Tuning an antibody against Staphylococcus aureus holo-[acyl-carrier-protein] synthase

Holo-[acyl-carrier-protein] synthase from Staphylococcus aureus activates the carrier protein used in fatty acid synthesis. The site considered here spans helices and loops, mixing hydrophobic and charged side chains.

Target sequence: MIHGIGVDLIEIDRIQALYSKQPKLVERILTKNEQHKFNNFTHEQRKIEFLAGRFATKEAFSKALGTGLGKHVAFNDIDCYNDELGKPKIDYEGFIVHVSISHTEHYAMSQVVLEKSAF

Starting antibody Fv: VH: EVQLVESGGGLVQPGGSLRLSCAASGFTVDSYVMNWVRQAPGKGLEWVGEIFQDLLDLTTHYAESVKGRFTISRDDSKNSLYLQMNSLKTEDTAVYYCARGGRLVVRAPDPDIAYAPWGQGTTVTVSS VL: DIVMTQTPLSLSVTPGQPASISCKSSQSVVYKNGRNLLNWVLQKPGQSPQRLIYEASNRDSGVPDRFSGSGSGTDFTLKISRVEAEDVGVYYCMQDLDYYTFGQGTKLEIK

Backbone model:
């Protein structure tokens, strides 16, 4: 049963501006695993695209929960990883989480669907 | 290794002001929900307020009994938490504790949720 | 605000006997993922509070196994299977779903 759906669309220039103003935001948005991937990119543009995609994913996840992120769920606790097929995934107790991420030159978009787990 | 130490308590007259400090060690305050809790003499525990980083914004919430009079702030460079208390009343007399709150585990497994330290407290007396 | 109501407010227990404390919340303390955001806190005489139980039933590190928590939703129980002299103090339930709110406390004494 679908619990919720969330979508987020974010301007990559906005993410660039945030990162330039407060570089520590990477540590607040990204998990340790995601920070490792972020730091392994050599080109600034790819770093910002990755950050924007993960930010949009965590916003979409927050919307799919229905109440926003609040104090109980921090962005850097939500690990978005790729499975062996390259599909983005999030593990969250009580739900099956479906994630899709897309980019243009100027925008990153993510959609998240939460299904209640039978567990 | 994880410690919270409150200071700044004392005697103050009604209508006065006082600033409490909480120094944290063994963890960084910007990674947790941090709380102030008080205990009036002979009474139970009463939540005063919280502060946490909500992505870009530093968010605070307060108990109705102190809203508008108390302000929680944080200095990340000193790893410290503060409680500014204004317009103090006799009913504000209490031992004041800072306490580290937790965040929920989003992905499983996560071993970090099992510890929620409290400080030793600092006493505030509001008396005419 | 979520109101937490404890019963009893005072217990006098012979050493070695069980004790049970009830906590009821005015509304559900279940977070969206099914976890109960209910804690039990002990304040021993002259000491600051310390958490015993988190998420209704999980013991904190170093807490003896004679302490157990149970319940869900709005009704929760702390049990001590065999009360010892070191267990004296005031026991609070506390919800962490919407800010913090504490029960009134249950004072445990040895008789």
């Amino acid at each position: 049963m679908i619990h919720g759906i969330g979508v987020d669309l974010i301007e990559i220039d906005r993410i660039q501006a945030l990162y330039s103003k407060q570089p520590k935001l990477v540590e607040r948005i990204l998990t340790k695993n995601e920070q490792h991937k972020f730091n392994n990119f050599t080109h600034e543009q790819r770093k910002i695209e990755f950050l924007a995609g993960r930010f949009a994913t965590k916003e979409a996840f927050s919307k799919a929960l229905g109440t926003g992120l609040g104090k109980h769920v921090a962005f850097n606790d939500i690990d978005c990883y790729n499975d062996e097929l390259g599909k983005p995934k999030i593990d969250y107790e009580g739900f099956i989480v479906h994630v899709s991420i897309s980019h243009t030159e100027h925008y990153a978009m993510s959609q998240v669907v939460l299904e209640k787990s039978a567990f | 290794e994880v410690q919270l130490v409150e200071s700044g308590g004392g005697l103050v007259q009604p209508g006065g002001s006082l600033r409490l400090s909480c120094a944290a060690s063994g963890f960084t305050v910007d990674s947790y929900v941090m709380n102030w809790v008080r205990q009036a003499p002979g009474k139970g525990l009463e939540w005063v307020g919280e502060i946490f980083q909500d992505l870009l914004d530093l968010t605070t919430h307060y108990a109705e009994s102190v809203k508008g009079r108390f302000t929680i702030s944080r200095d990340d460079s000193k790893n410290s938490l503060y409680l500014q208390m204004n317009s103090l009343k006799t009913e504000d007399t209490a031992v004041y504790y800072c306490a580290r709150g937790g965040r929920l585990v989003v992905r499983a497994p996560d071993p970090d949720i099992a510890y929620a330290p409290w400080g030793q407290g600092t006493t505030v007396t509001v008396s005419s | 605000d979520i109101v937490m109501t404890q019963t009893p407010l005072s217990l006098s227990v012979t050493p070695g006997q069980p004790a049970s404390i009830s906590c009821k919340s005015s509304q559900s303390v279940v977070y969206k993922n099914g976890r109960n955001l209910l804690n039990w806190v002990l304040q021993k005489p002259g000491q600051s509070p310390q958490r015993l139980i988190y998420e209704a039933s999980n013991r904190d590190s170093g807490v003896p196994d004679r302490f157990s928590g149970s319940g869900s939703g709005t009704d929760f129980t702390l049990k001590i299977s065999r009360v010892e002299a070191e267990d004296v103090g005031v026991y609070y339930c506390m919800q962490d779903l919407d800010y913090y709110t504490f029960g009134q406390g249950t004072k445990l004494e040895i008789k």

HC and LC mark the antibody's heavy and light chains; unlabelled residues belong to the target. Numbering is sequential along each chain. All structures and binding outcomes here are computed, with no affinity measurements behind them.

Problem: HC Phe52 rests against target Lys71, and LC Tyr31 against His72. What happens with HC Phe52Leu and LC Tyr31Ile?

Solution: Predicted affinity decreases, leaving the start as the running best. The variant cannot be placed reliably. Losing aromatic surface may hurt, but the substitutions cannot be judged separately.

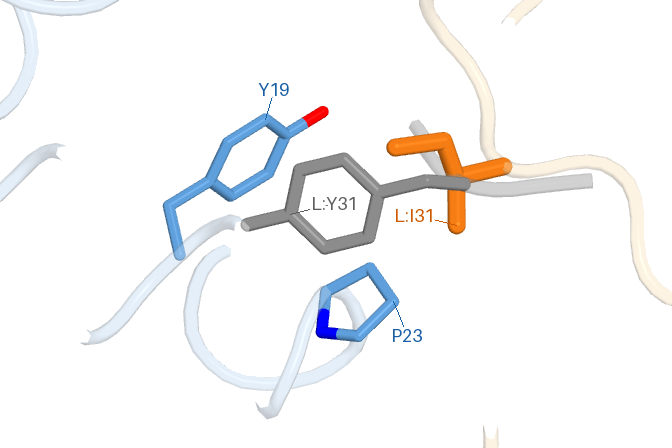
LC Tyr31Ile with target Tyr19 and Pro23, the old binder overlaid on the new pose (old side chain gray, new orange, target blue). Throughout, dashed lines are the polar contacts of just the one model drawn; the text goes by what most predictions agree on, which may be fewer bonds.

Problem: HC Leu104 meets His72 through packing and a backbone hydrogen bond, while LC Asn33 touches Tyr92. How do HC Leu104Ile and LC Asn33Asp fare?

Solution: The pair is predicted to weaken binding and is dropped. No dependable structure emerges to explain why.

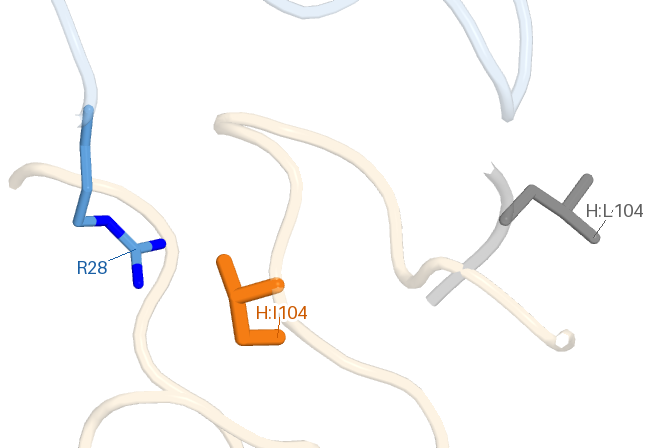
HC Leu104Ile with target Arg28, the old binder overlaid on the new pose.

Problem: What does LC Asn33Asp do alone, beside Tyr92?

Solution: It brings a predicted loss, again with an uncertain pose. The new negative charge may be poorly accommodated near Glu93 in this version of the loop.

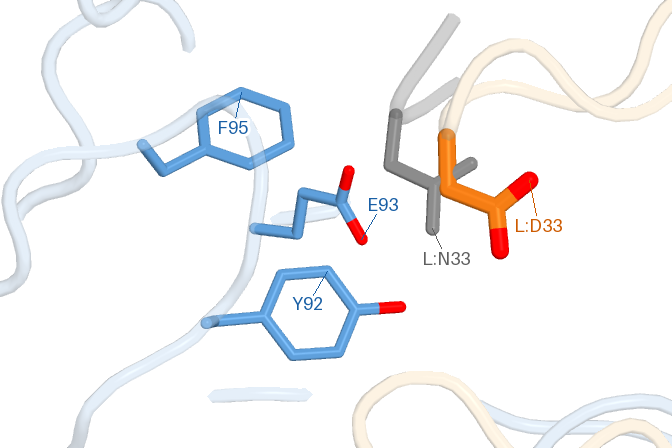
LC Asn33Asp with target Tyr92, Glu93 and Phe95.

Problem: HC Gly101 has no steady partner, LC Lys32 contacts Thr67, and LC Tyr99 grazes Lys71. What follows from HC Gly101Thr, LC Lys32Pro and LC Tyr99His?

Solution: A large predicted gain makes this the running best. LC Pro32 reaches Leu65 as well as Thr67, and neighbouring LC Tyr31 now engages both, although salt bridges to Arg28 and Lys71 are lost elsewhere. Proline may brace the loop, but the other substitutions could contribute despite adding no contacts.

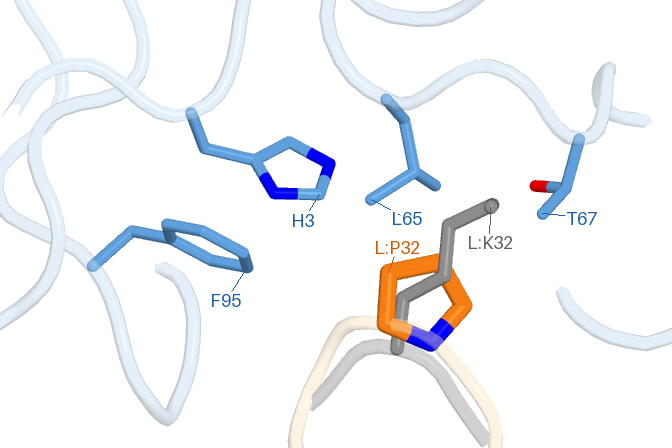
LC Lys32Pro with target His3, Leu65, Thr67 and Phe95.

Problem: The HC Phe52 ring lies against Lys71. Does HC Phe52Ile make a difference?

Solution: Predicted affinity holds level, and the running best stays. Isoleucine only brushes Gly70 and Lys71, suggesting the ring is dispensable here.

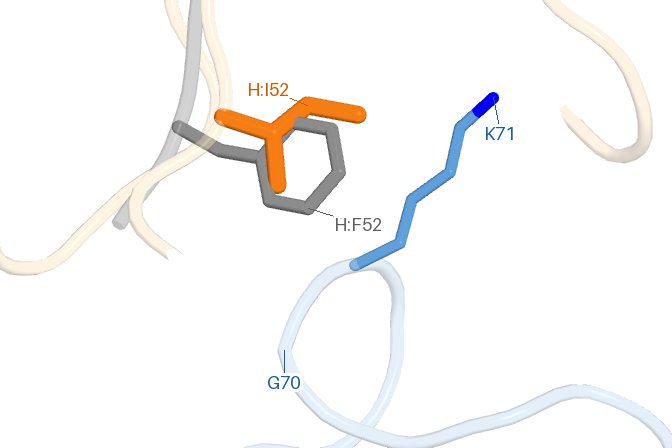
HC Phe52Ile with target Gly70 and Lys71.

Problem: HC Asp30 forms a salt bridge with Arg28, LC Pro32 touches Leu65 and Thr67, and the LC Leu97 backbone hydrogen-bonds to His72. What about HC Asp30Tyr, LC Pro32Leu and LC Leu97Ser?

Solution: Predicted affinity decreases sharply, with no trustworthy pose. Removing the charge pair or proline's rigidity could each be responsible.

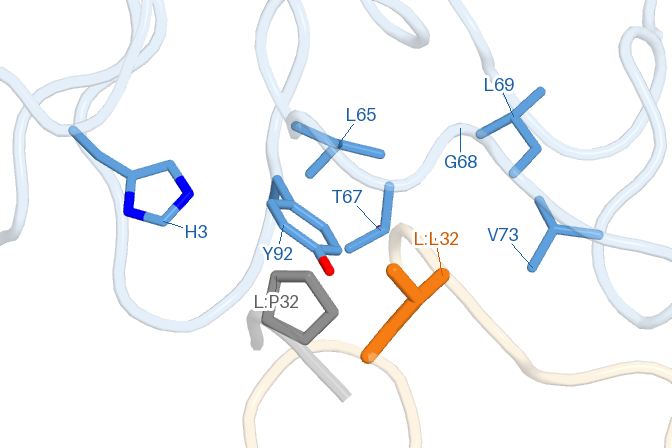
LC Pro32Leu with target residues including His3, Leu65 and Thr67.

Problem: HC Leu56 sits on the helical residues Leu18 and Leu25. How does HC Leu56Phe compare?

Solution: Predicted binding is essentially unchanged, so leucine stays. The ring also reaches Phe55, but LC Leu97 loses its bond to His72. This hydrophobic patch seems to accept either side chain.

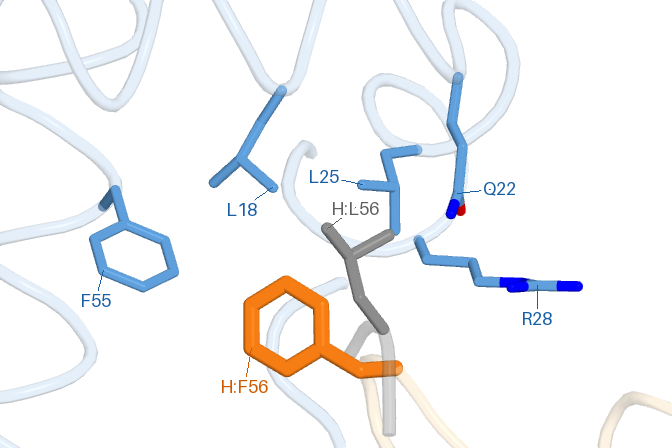
HC Leu56Phe with target residues including Leu18, Leu25 and Phe55.

Problem: HC Leu104 now touches Val73 as well as His72, and LC Asn33 still meets Tyr92. What do HC Leu104Ile and LC Asn33Asp do in this setting?

Solution: Predicted affinity probably decreases, and the variant is set aside. LC Asp33 hydrogen-bonds to Tyr92, but HC Ile104 loses Val73 and the backbone bond to His72, and LC Arg35 parts from Glu93. Isoleucine, branching close to the backbone, may fit this loop less well.

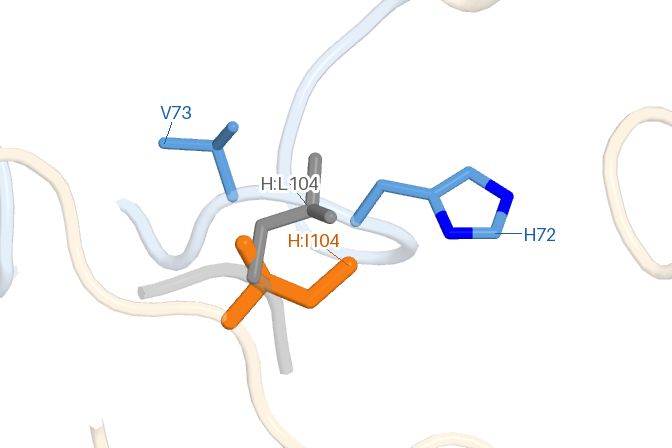
HC Leu104Ile with target His72 and Val73.

Problem: With HC Phe52 on Lys71 and LC Asn33 on Tyr92, what comes of HC Phe52Lys plus LC Asn33Asp?

Solution: This pair is predicted to strengthen binding and joins the running best. HC Lys52 hydrogen-bonds to the Gly70 backbone while still touching Lys71. LC Asp33 bonds to Tyr92 and reaches Phe95, and LC Tyr31 shifts from Thr67 to Leu69. The new polar contacts may help, though aspartate's earlier results suggest its value depends on context.

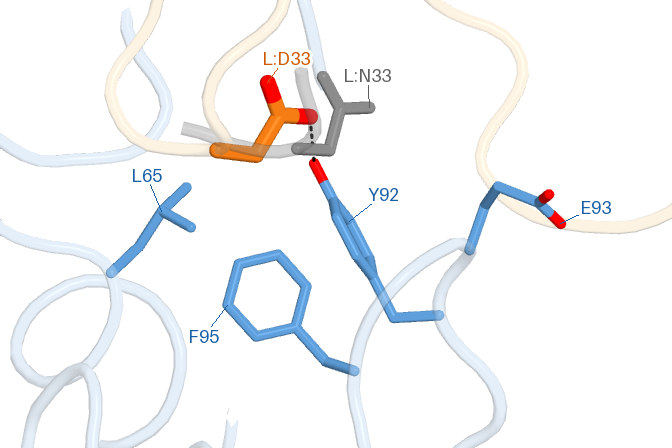
LC Asn33Asp with target Leu65, Tyr92, Glu93 and Phe95.

Problem: HC Pro109 makes no lasting target contact. Does HC Pro109Asp matter?

Solution: Predicted affinity hardly moves, and proline is kept. Aspartate finds no partner either, which probably explains the indifference.

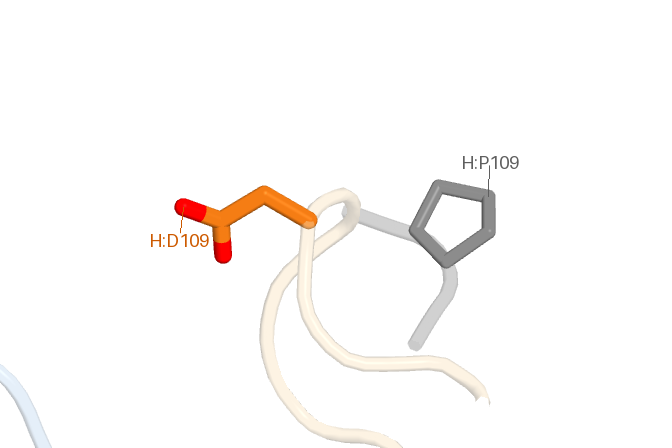
HC Pro109Asp, the old binder overlaid on the new pose, with no target residue close enough to draw.

Problem: HC Val33 leans on Lys71. What is the effect of HC Val33Ala?

Solution: Predicted affinity increases slightly, giving a new running best. Alanine still touches Lys71, while hydrogen bonds to Gly70 and Lys71 disappear elsewhere. The contacts do not explain the gain.

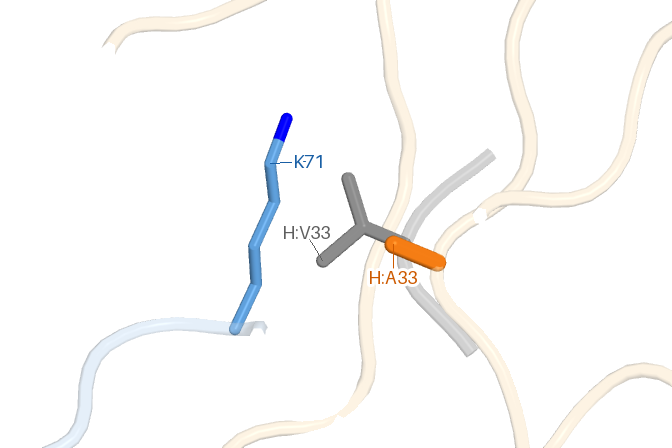
HC Val33Ala with target Lys71.

Problem: HC Val106 contacts Val73, Asp77 and Tyr92, and pairs backbones with Glu93. How does HC Val106Ile fare?

Solution: It is neutral for predicted binding and is not kept. Isoleucine loses Asp77 but retains the rest, so the extra carbon appears tolerated.

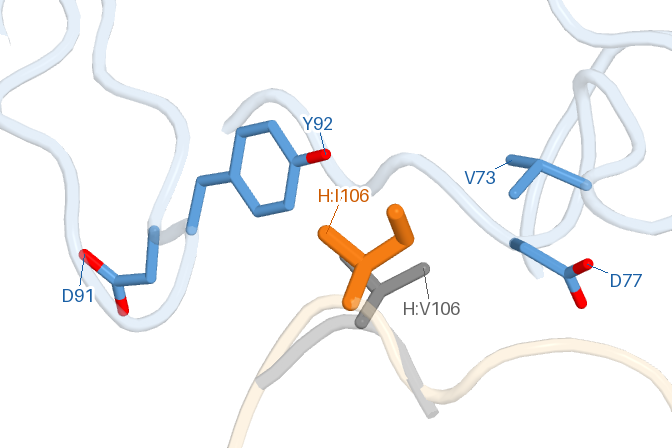
HC Val106Ile with target Val73, Asp77, Asp91 and Tyr92.

Problem: HC Gln53 touches Arg28, HC Leu104 holds His72 and Val73, and HC Val106 lies among Val73, Asp77 and Tyr92. What if HC Gln53Tyr, HC Leu104Ile and HC Val106Ile come together?

Solution: The predicted loss is large. HC Tyr53 keeps Arg28, but HC Ile104 loses Val73 and HC Leu55 leaves Arg28 and Phe75. Since HC Val106Ile alone is neutral, suspicion falls on the other substitutions or the combination.

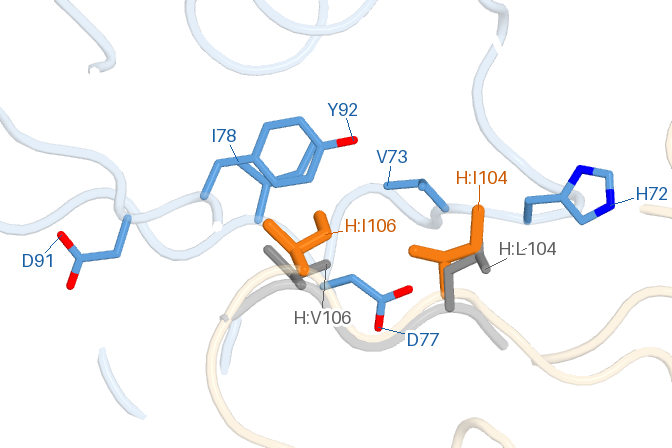
HC Val106Ile and HC Leu104Ile with target residues including His72, Val73, Asp77 and Tyr92.

Problem: HC Gln53 rests on Arg28, and LC His99 skims Lys71. What do HC Gln53Trp and LC His99Gln bring?

Solution: They are predicted to weaken binding. Both positions keep their partners, but HC Leu55 loses its packing and backbone bond with Arg28. A bulky ring at HC position 53 may displace this neighbour.

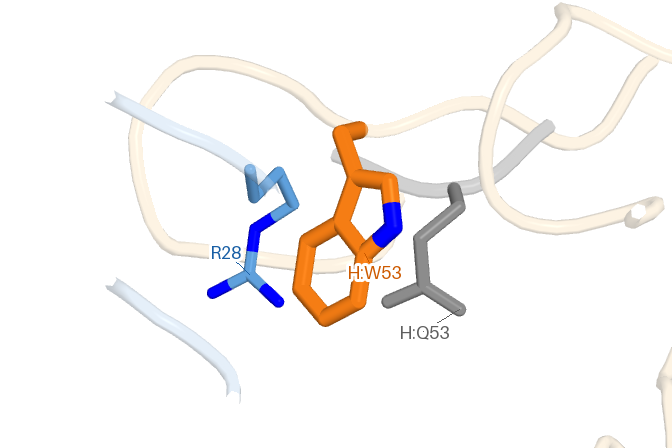
HC Gln53Trp with target Arg28.

Problem: HC Lys52 lightly touches Lys71, HC Leu55 nestles among Arg28, Phe55 and Phe75, and the LC Asp96 backbone bonds to His72. What about HC Lys52Asp, HC Leu55Trp and LC Asp96Thr?

Solution: Predicted affinity decreases steeply, and the complex is too uncertain to read. Tryptophan may overfill leucine's space, though the charge changes could also matter.

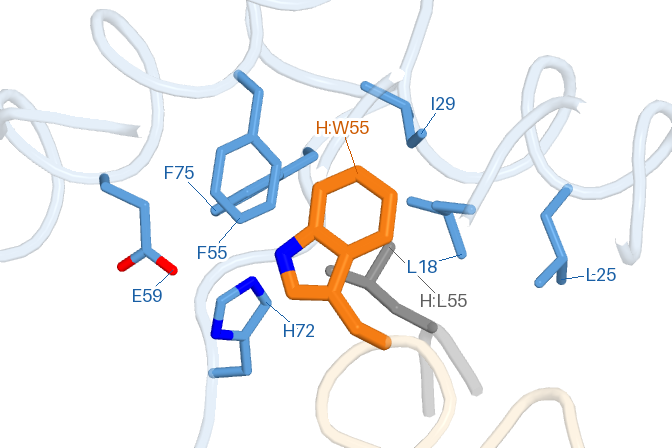
HC Leu55Trp with target residues including Leu25, Ile29, Phe55 and Phe75.

Problem: HC Gln53 contacts Arg28, while HC Ile113 just reaches Asp77. What follows from HC Gln53Gly and HC Ile113His?

Solution: The result is a predicted loss. HC Gly53 scarcely meets Arg28, and HC His113 remains marginal. Lost packing or a floppier loop is plausible, but glycine's effect is not isolated.

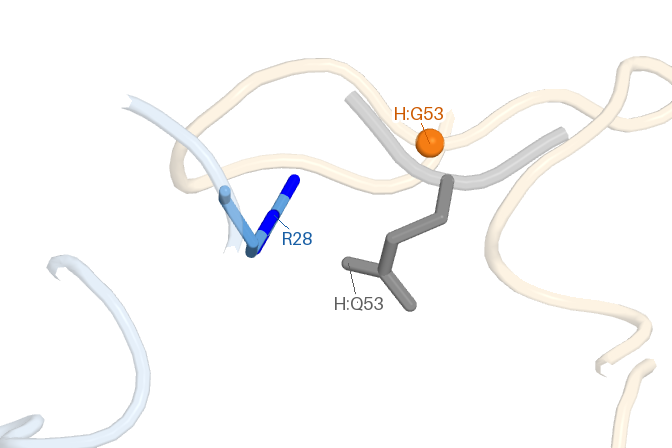
HC Gln53Gly with target Arg28.

The overall best is the variant that adds HC Val33Ala. It also carries HC Phe52Lys, HC Gly101Thr, LC Lys32Pro, LC Asn33Asp and LC Tyr99His, with a confidently modelled interface and a large predicted gain over the start.

Its sequence: VH: EVQLVESGGGLVQPGGSLRLSCAASGFTVDSYAMNWVRQAPGKGLEWVGEIKQDLLDLTTHYAESVKGRFTISRDDSKNSLYLQMNSLKTEDTAVYYCARTGRLVVRAPDPDIAYAPWGQGTTVTVSS VL: DIVMTQTPLSLSVTPGQPASISCKSSQSVVYPDGRNLLNWVLQKPGQSPQRLIYEASNRDSGVPDRFSGSGSGTDFTLKISRVEAEDVGVYYCMQDLDHYTFGQGTKLEIK

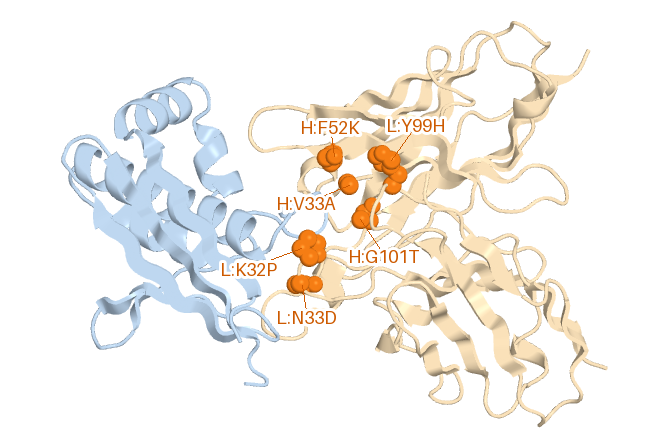
The final complex, target pale blue and binder pale orange, with side chains that differ from the start as orange spheres.

The predictions favor a binder that surrounds the target's Lys71 to Val73 loop. HC Glu50 supplies a negative charge for Lys71, flanked by small HC Ala33 and HC Thr101, while HC Leu104 and aromatic LC Tyr31 cover His72 and Val73. Hydrophobic HC Leu55 and HC Leu56 meet the helices, and HC Val106 lies against Tyr92. HC Arg103 and LC Arg35 offer positive charges to Asp77 and Glu93. Rigid LC Pro32 and the pairing of HC Lys52 with LC Asp33 are favored within the combinations tried.

Slightly larger hydrophobic side chains are tolerated at HC positions 56 and 106, without predicted benefit. The predictions lean against aromatics or glycine at HC position 53, tryptophan at HC position 55, isoleucine at HC position 104 and replacing LC Tyr31 or LC Pro32, although each warning rests on variants with multiple substitutions.